Redesigning a helical minibinder against a bacterial inorganic diphosphatase

The starting design was a 64-residue minibinder that laid two helices against a bacterial inorganic diphosphatase, the enzyme that hydrolyses pyrophosphate. Every structure and outcome described here was computed, and none was measured in a laboratory.

Target sequence: MSSLAENYLGKNVDLIIDRSLGSKHPKHSFIYEVNYGYVPNTVSGDGEELDAYFLGADKPLKKASGQCIAIIHRLDDDDDKLVVISKNIKDFTDKEIKKLTDFQEKFFKSVIIRKSN

Starting binder sequence: QMSLRDQLIKIYIRIQSLVRKYKRAAARGSPTAAELLRKIIRLVREYKRLKRAYEREQRRRGRQ

This is the structural model for those sequences.
């Protein structure tokens, strides 16, 4: 995976949510504990649209907009996930991000990447 | 050490992620669609293999 996901750190992005808060993952079900989707019309260096967690909403959504504050980089998978938060929220700590995304990320080895100064 | 059940869930999550990307790539005519499909097929074969192993393990434990 290229480093193109890092270009979104600090940027405002629009998301399409295709796994809304409270929805069930197809087969082998766990529940999506946050809204989850992708950044449409983005093409990373490998041609794949970037997936994203949207944090800070208490309702299921179909689309969202907010600031990318972090990347979840999976060491044992070739896919990066953006962490995007609603504009009325200033930040989430790494611990809070981990807790909110662990429903899916617990099956992978992941690190959180932040914007450099 | 990850259990067979958790390994199945992990591979399934990977498959569904690739399917989501494949459908979008195919709809827009992206040249990555074929590579995504090849990855999906490979993972589905691995999933089926692991699922058979998991089912055998469950039957052995049920006998004991």
């Amino acid at each position: 995976m290229s480093s193109l996901a890092e270009n979104y750190l600090g940027k405002n992005v629009d998301l399409i949510i295709d796994r809304s808060l409270g929805s069930k993952h197809p087969k082998h079900s766990f529940i999506y504990e946050v809204n989850y989707g992708y950044v449409p019309n983005t093409v990373s260096g490998d041609g794949e649209e970037l997936d994203a967690y949207f944090l800070g909403a208490d309702k299921p959504l179909k689309k969202a907009s907010g600031q990318c504050i972090a990347i979840i980089h999976r060491l044992d998978d070739d896919d990066d996930k953006l962490v995007v938060i609603s504009k009325n929220i200033k930040d989430f700590t790494d611990k809070e991000i981990k807790k909110l995304t662990d429903f899916q990320e617990k099956f992978f080895k992941s690190v959180i990447i932040r914007k450099s100064n | 050490q990850m259990s067979l059940r958790d390994q199945l869930i992990k591979i399934y999550i990977r498959i569904q992620s690739l399917v989501r990307k494949y459908k979008r790539a195919a709809a827009r005519g992206s040249p990555t669609a074929a590579e995504l499909l090849r990855k999906i097929i490979r993972l589905v074969r691995e999933y089926k293999r692991l699922k058979r192993a998991y089912e055998r393990e469950q039957r052995r434990r049920g006998r004991q």

The binder's first helix made most of the interface. Near its beginning, Ile9, Lys10 and Ile13 rested on an aromatic patch around target Phe107 and Phe108. Farther along, binder Arg20, Lys21, Arg24 and Arg28 faced an acidic surface that included target Asp18, Glu48, Glu49 and Asp51. The second helix made scattered contacts with target loops. Each trial changed the best binder so far, called the incumbent, and was compared with it.

Following p.Tyr12Gly in trial 1, the binder was predicted to bind about as strongly as before. The tyrosine, on the first helix, had lain against the target loop from His25 to His28, which glycine only grazed. Binder Gln16 gained a contact with target Lys27. The large ring apparently added little overall, and the starting design remained the incumbent.

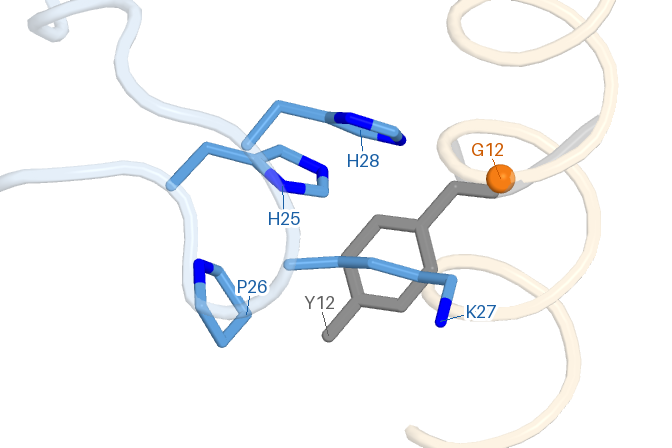
The p.Tyr12Gly change beside target His25, Pro26, Lys27 and His28, with the old side chain gray, the new residue orange and the target residues blue. Each close-up shows one of several predicted models, with close polar atoms joined by dashes; a bond that most other predictions lack is treated as absent in the text.

By the model's reckoning, trial 2's variant with p.Ile13Val, p.Arg20Glu and p.Lys21Arg was a far weaker binder than the incumbent. It could not be placed reliably on the target, so its contacts were unknown. Binder Arg20 had formed salt bridges with target Asp18 and Asp51, which would be expected to repel a glutamate. Shortening binder Ile13 may also have loosened its fit among the target's phenylalanines. None of the changes was kept.

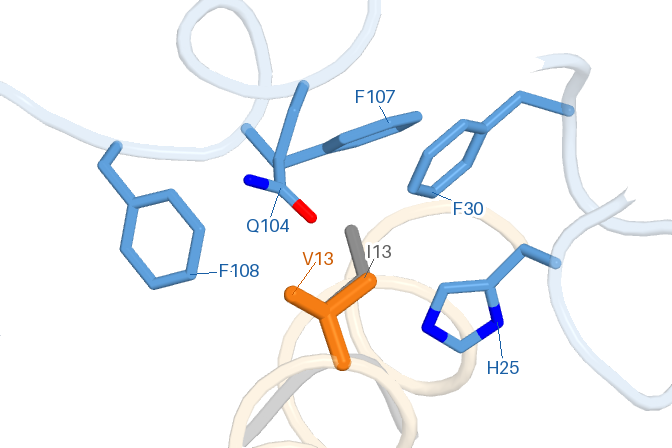
The p.Ile13Val change with target His25, Phe30, Gln104, Phe107 and Phe108.

The prediction for p.Lys10Phe in trial 3 put its effect on binding as strongly unfavorable. The lysine had done two jobs, lying along target Phe107 and Phe108 while pairing its charge with target Asp76. With phenylalanine there, no dependable bound arrangement emerged. A ring might seem suited to aromatic neighbors, but the missing charge or the added bulk probably outweighed that appeal.

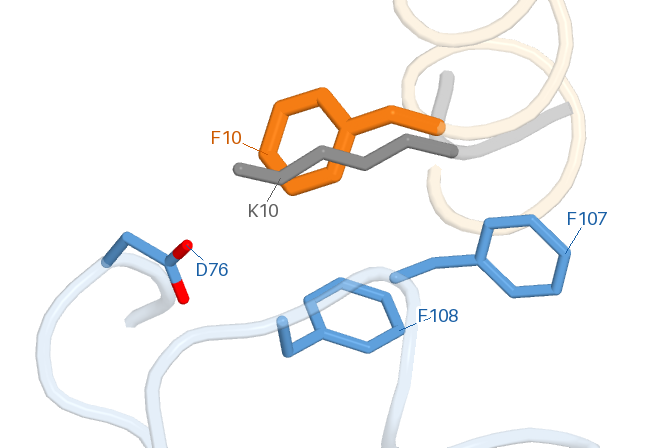
The p.Lys10Phe change with target Asp76, Phe107 and Phe108.

After p.Arg24Met in trial 4, modelled binding was about as strong as before. Methionine preserved the packing against target Tyr38 and Glu49 but gave up salt bridges to Glu49 and Asp51, while binder Arg20 also came to rest on Tyr38. Positive charge thus seemed dispensable at position 24. The incumbent stayed.

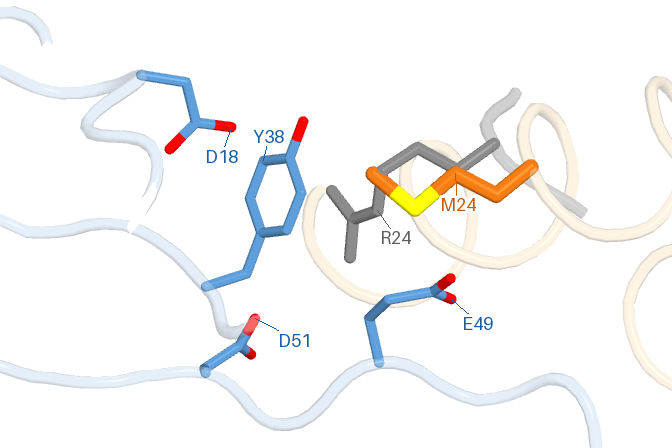
The p.Arg24Met change with target Asp18, Tyr38, Glu49 and Asp51.

In trial 5, the model judged the p.Ile13Ser variant a far weaker binder than the incumbent. Isoleucine had nestled among target Phe30, Gln104, Phe107 and Phe108, and the serine variant found no convincing position on the target. A small polar side chain covers such a greasy surface poorly, so this lone change suggested that binder Ile13 was a hydrophobic anchor.

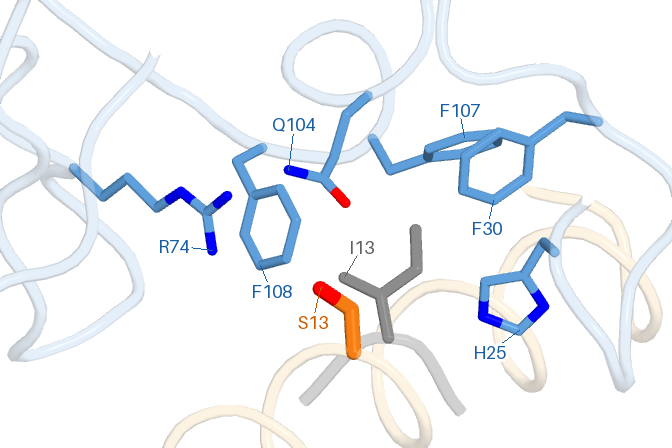
The p.Ile13Ser change with target His25, Phe30, Arg74, Gln104, Phe107 and Phe108.

For p.Lys21His, p.Arg24Glu and p.Leu36Asn in trial 6, the computed effect on binding was strongly unfavorable. Binder Lys21 and Arg24 had paired with target acids, and Leu36, on the second helix, had leaned on target Glu48. The new arrangement was too uncertain to read. Placing a negative charge near target Glu49 and Asp51 plausibly cost more than the neutral methionine had, although the other changes may have contributed.

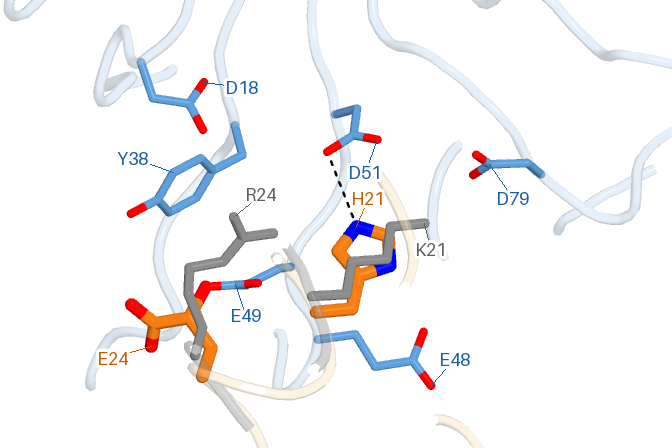
The p.Arg24Glu and p.Lys21His changes with target Asp18, Tyr38, Glu48, Glu49, Asp51 and Asp79.

Following p.Arg14Met in trial 7, the binder was predicted to bind more strongly. This first-helix position still lay against target Asp77 and Phe108 but lost its salt bridge to Asp77. No new contact explained the gain, though methionine may be cheaper to bury beside an aromatic ring than a well-hydrated arginine. The variant became the incumbent.

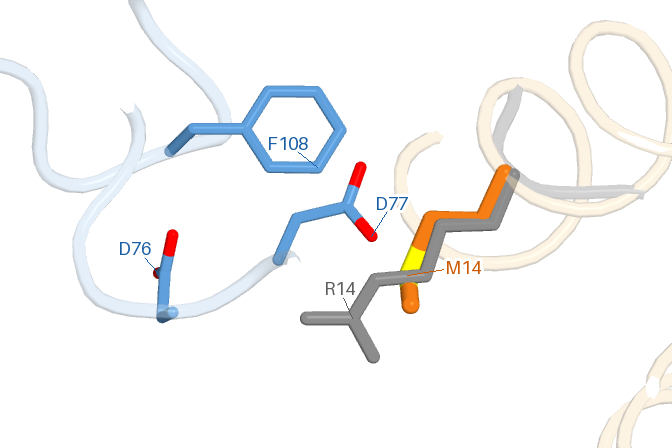
The p.Arg14Met change with target Asp76, Asp77 and Phe108.

As modelled, trial 8's variant with p.Ile9Glu, p.Tyr12Asp and p.Tyr47Val was a far weaker binder than the incumbent. Binder Glu9 still touched target His28 and Phe107, but brought a charge to a surface that isoleucine had covered. Binder Asp12 gained a hydrogen bond to target His28 as position 47 lost its own, and binder Ser17 lost its bond to target Asp51. A carboxylate against Phe107 was one likely cost, though it was not tested alone.

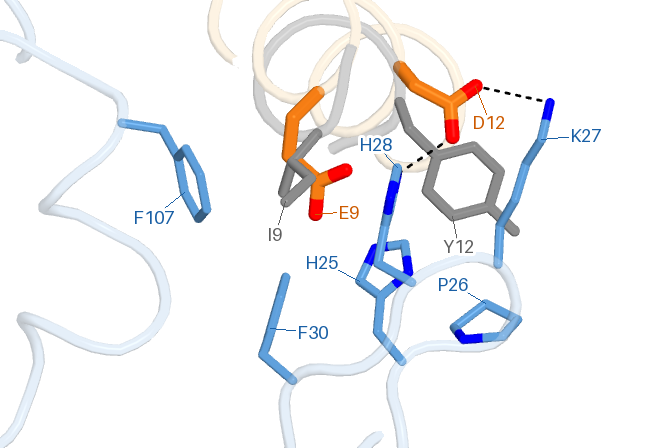
The p.Tyr12Asp and p.Ile9Glu changes with target His25, Pro26, Lys27, His28, Phe30 and Phe107.

The prediction for p.Gln16Asp, p.Thr32Lys and p.Glu35Arg in trial 9 was favorable for binding. Position 16 traded packing on target His25 for a salt bridge with target Arg19. On the second helix, Lys32 hydrogen-bonded to the backbone of target Gly45 and Asp46, and Arg35 brushed target Asp46 and Glu48. Binder Lys21 lost its bridge to target Asp51 but also escaped the like charge of target Lys81. Better charge matching may have produced the gain, and all three changes were carried forward.

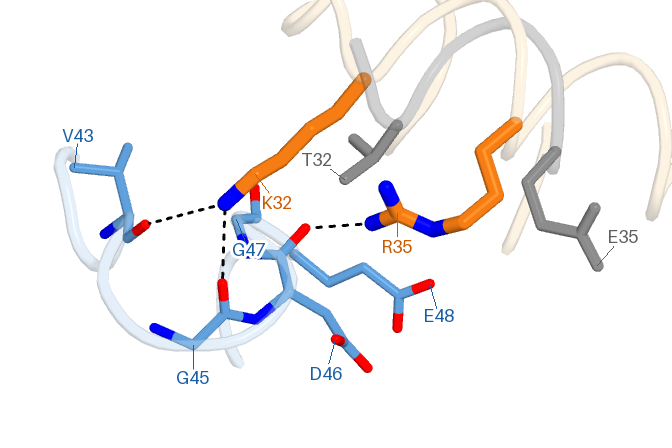
The p.Thr32Lys and p.Glu35Arg changes with target Val43, Gly45, Asp46, Gly47 and Glu48.

With p.Met14Gly, p.Lys32Asn and p.Leu36Met in trial 10, the binder was expected to bind more weakly. Glycine abandoned target Asp77 and Phe108, whereas binder Asn32 retained a backbone hydrogen bond to target Asp46 and Met36 still met target Glu48. Binder Ser17 and Arg20 also lost hydrogen bonds, although Lys21 regained its bridge to target Asp51. Uncovering Phe108 was a plausible part of the loss.

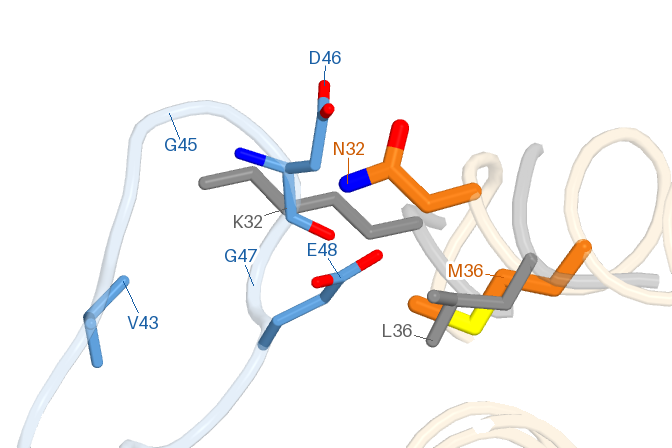
The p.Lys32Asn and p.Leu36Met changes with target Val43, Gly45, Asp46, Gly47 and Glu48.

By the model's reckoning, the p.Lys32Phe variant of trial 11 was about as good a binder as the incumbent. The ring lay along target Gly45, Asp46 and Gly47 without the lysine's backbone hydrogen bonds. Either the packing compensated or those bonds had been worth little. Lysine stayed.

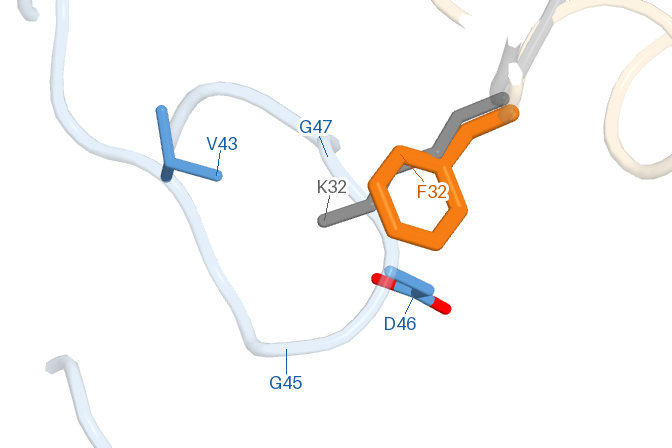
The p.Lys32Phe change with target Val43, Gly45, Asp46 and Gly47.

In trial 12, the computed effect of p.Lys10Tyr, p.Arg24Phe and p.Arg35Thr on binding was strongly unfavorable. Both rings preserved the earlier packing, but Tyr10 lost the salt bridge to target Asp76 and Phe24 the one to target Glu49. Binder Thr35 made no lasting contact, and binder Met2 left target Phe107. The result echoed trial 3, again suggesting that a ring could not replace Lys10, although here the blame could be shared.

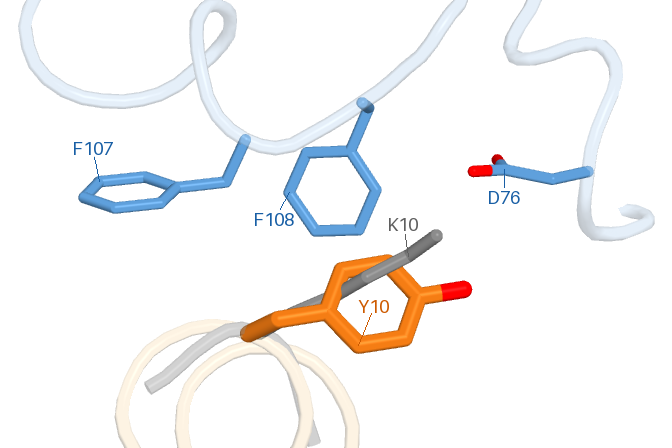
The p.Lys10Tyr change with target Asp76, Phe107 and Phe108.

Following p.Tyr12His in trial 13, predicted binding was about as strong as before. Histidine stayed against target Lys27 and His28, left His25 and added a hydrogen bond to His28. Such a bond must compete with water and may bring little net benefit. The incumbent was unchanged.

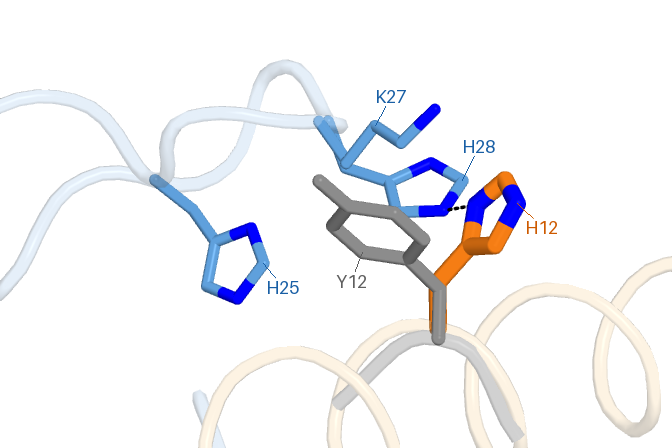
The p.Tyr12His change with target His25, Lys27 and His28.

The model rated trial 14's variant, with p.Lys32Ala and p.Val44Lys, about as good a binder as the incumbent. Alanine lost hold of the target loop from Gly45 to Gly47, and binder position 44 had no stable target contact before or after. The Lys32 contacts therefore looked optional, even though they had arrived with an improvement. Neither change was kept.

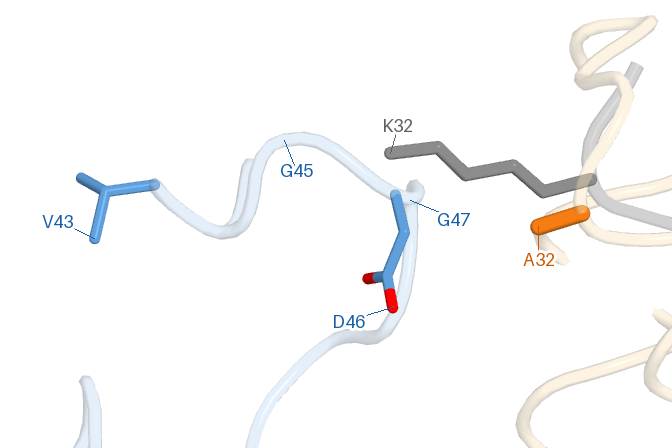
The p.Lys32Ala change with target Val43, Gly45, Asp46 and Gly47.

The prediction for p.Ile9Asn, p.Arg20Gln and p.Leu36Ile in trial 15 put their effect on binding as strongly unfavorable. Binder Arg20 had bridged to target Asp18 and Asp51 and hydrogen-bonded to the backbone of Gly37, whereas glutamine merely skimmed target Arg19. Binder Asn9 kept target Phe107 but lost His28, and Ile36 fell away from target Glu48. The arginine's network was the most conspicuous loss, though not an isolated one.

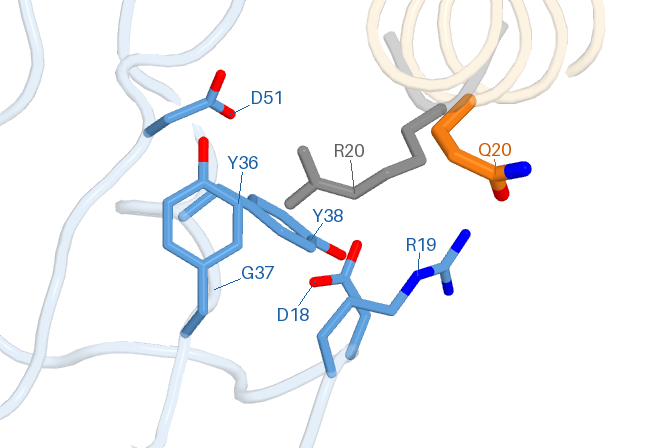
The p.Arg20Gln change with target Asp18, Arg19, Tyr36, Gly37, Tyr38 and Asp51.

After p.Tyr12Ser, p.Arg28Lys and p.Lys32Ala in trial 16, the binder was predicted to bind about as strongly as before. Binder Ser12 hydrogen-bonded to target His28, position 28 exchanged a backbone bond to target Gly47 for a salt bridge with Glu49, and Ala32 touched target Asp46. These positions appeared tolerant, and the incumbent stood.

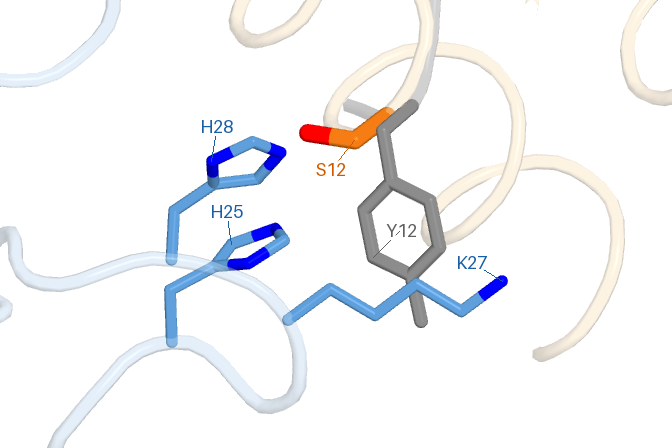
The p.Tyr12Ser change with target His25, Lys27 and His28.

In trial 17, the model judged the variant with p.Tyr12Gly and p.Lys21Ala a stronger binder than the incumbent. Glycine scarcely reached target His25 and His28, and alanine surrendered salt bridges to target Glu48 and Asp79. Binder Arg20 gained packing against target Arg19, but contacts were mostly lost and did not explain the gain. Alanine favors helices and may have eased crowding. Glycine alone had been neutral in trial 1, but in a different background, so the credit remained uncertain. Both changes were carried forward.

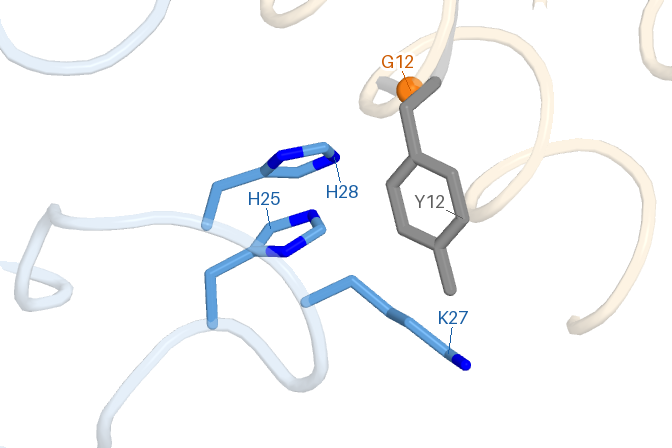
The p.Tyr12Gly change with target His25, Lys27 and His28.

For p.Ile13Ser and p.Asp16Gln in trial 18, the modelled effect on binding was strongly unfavorable. Serine kept only target Phe108, losing Phe30, Gln104 and Phe107. Glutamine lay along target His25, Pro26 and Lys27 but gave up the bridge to Arg19. A new salt bridge from binder Lys32 to target Glu48 did not make up the difference. As in trial 5, losing the hydrophobic anchor was a likely cause, with the share of position 16 unresolved.

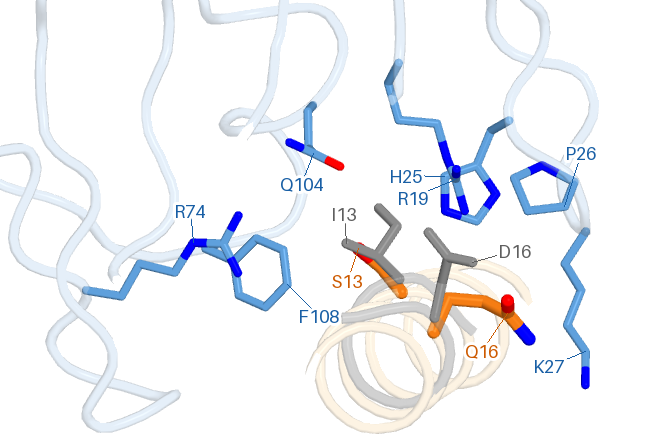
The p.Ile13Ser and p.Asp16Gln changes with target Arg19, His25, Pro26, Lys27, Arg74, Gln104 and Phe108.

The best design overall came from trial 17 and carried p.Tyr12Gly, p.Arg14Met, p.Gln16Asp, p.Lys21Ala, p.Thr32Lys and p.Glu35Arg. It was predicted to bind far better than the starting design, with a confidently modelled interface.

Final binder sequence: QMSLRDQLIKIGIMIDSLVRAYKRAAARGSPKAARLLRKIIRLVREYKRLKRAYEREQRRRGRQ

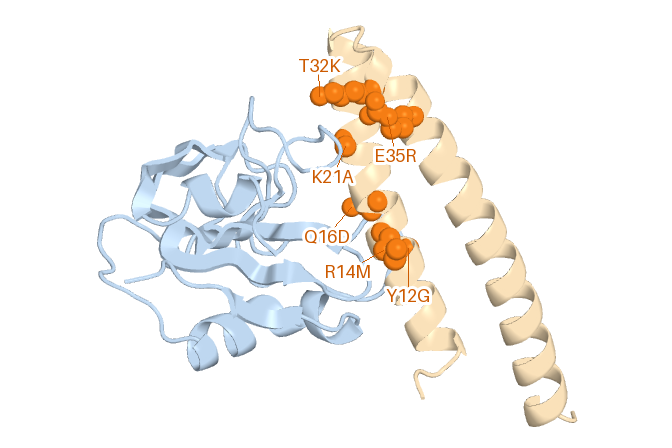
The whole final complex, with the target pale blue, the binder pale orange and the side chains that differ from the start as orange spheres.

Against this target, the predictions favored a first helix that covered the aromatic patch and reached the acidic surface with well-placed charges. At target Phe107 and Phe108, that meant a substantial hydrophobic side chain at binder position 13, methionine over arginine at 14, and a lysine at 10 that could also pair with target Asp76. On the less direct evidence of combined changes, they favored a nonpolar residue at binder position 9, Arg20 facing target Asp18 and Asp51, Asp16 facing target Arg19, and a small alanine at 21.

Binder positions 12 and 32 accepted very different side chains, and 24 tolerated methionine. The clearest things to avoid were a small polar residue at 13 and a ring at 10. Designs that made position 9 polar, replaced Arg20 or put an acid at 24 also fared poorly. Salt bridges were not valuable in themselves, since predicted binding improved as those of binder Arg14 and Lys21 were given up.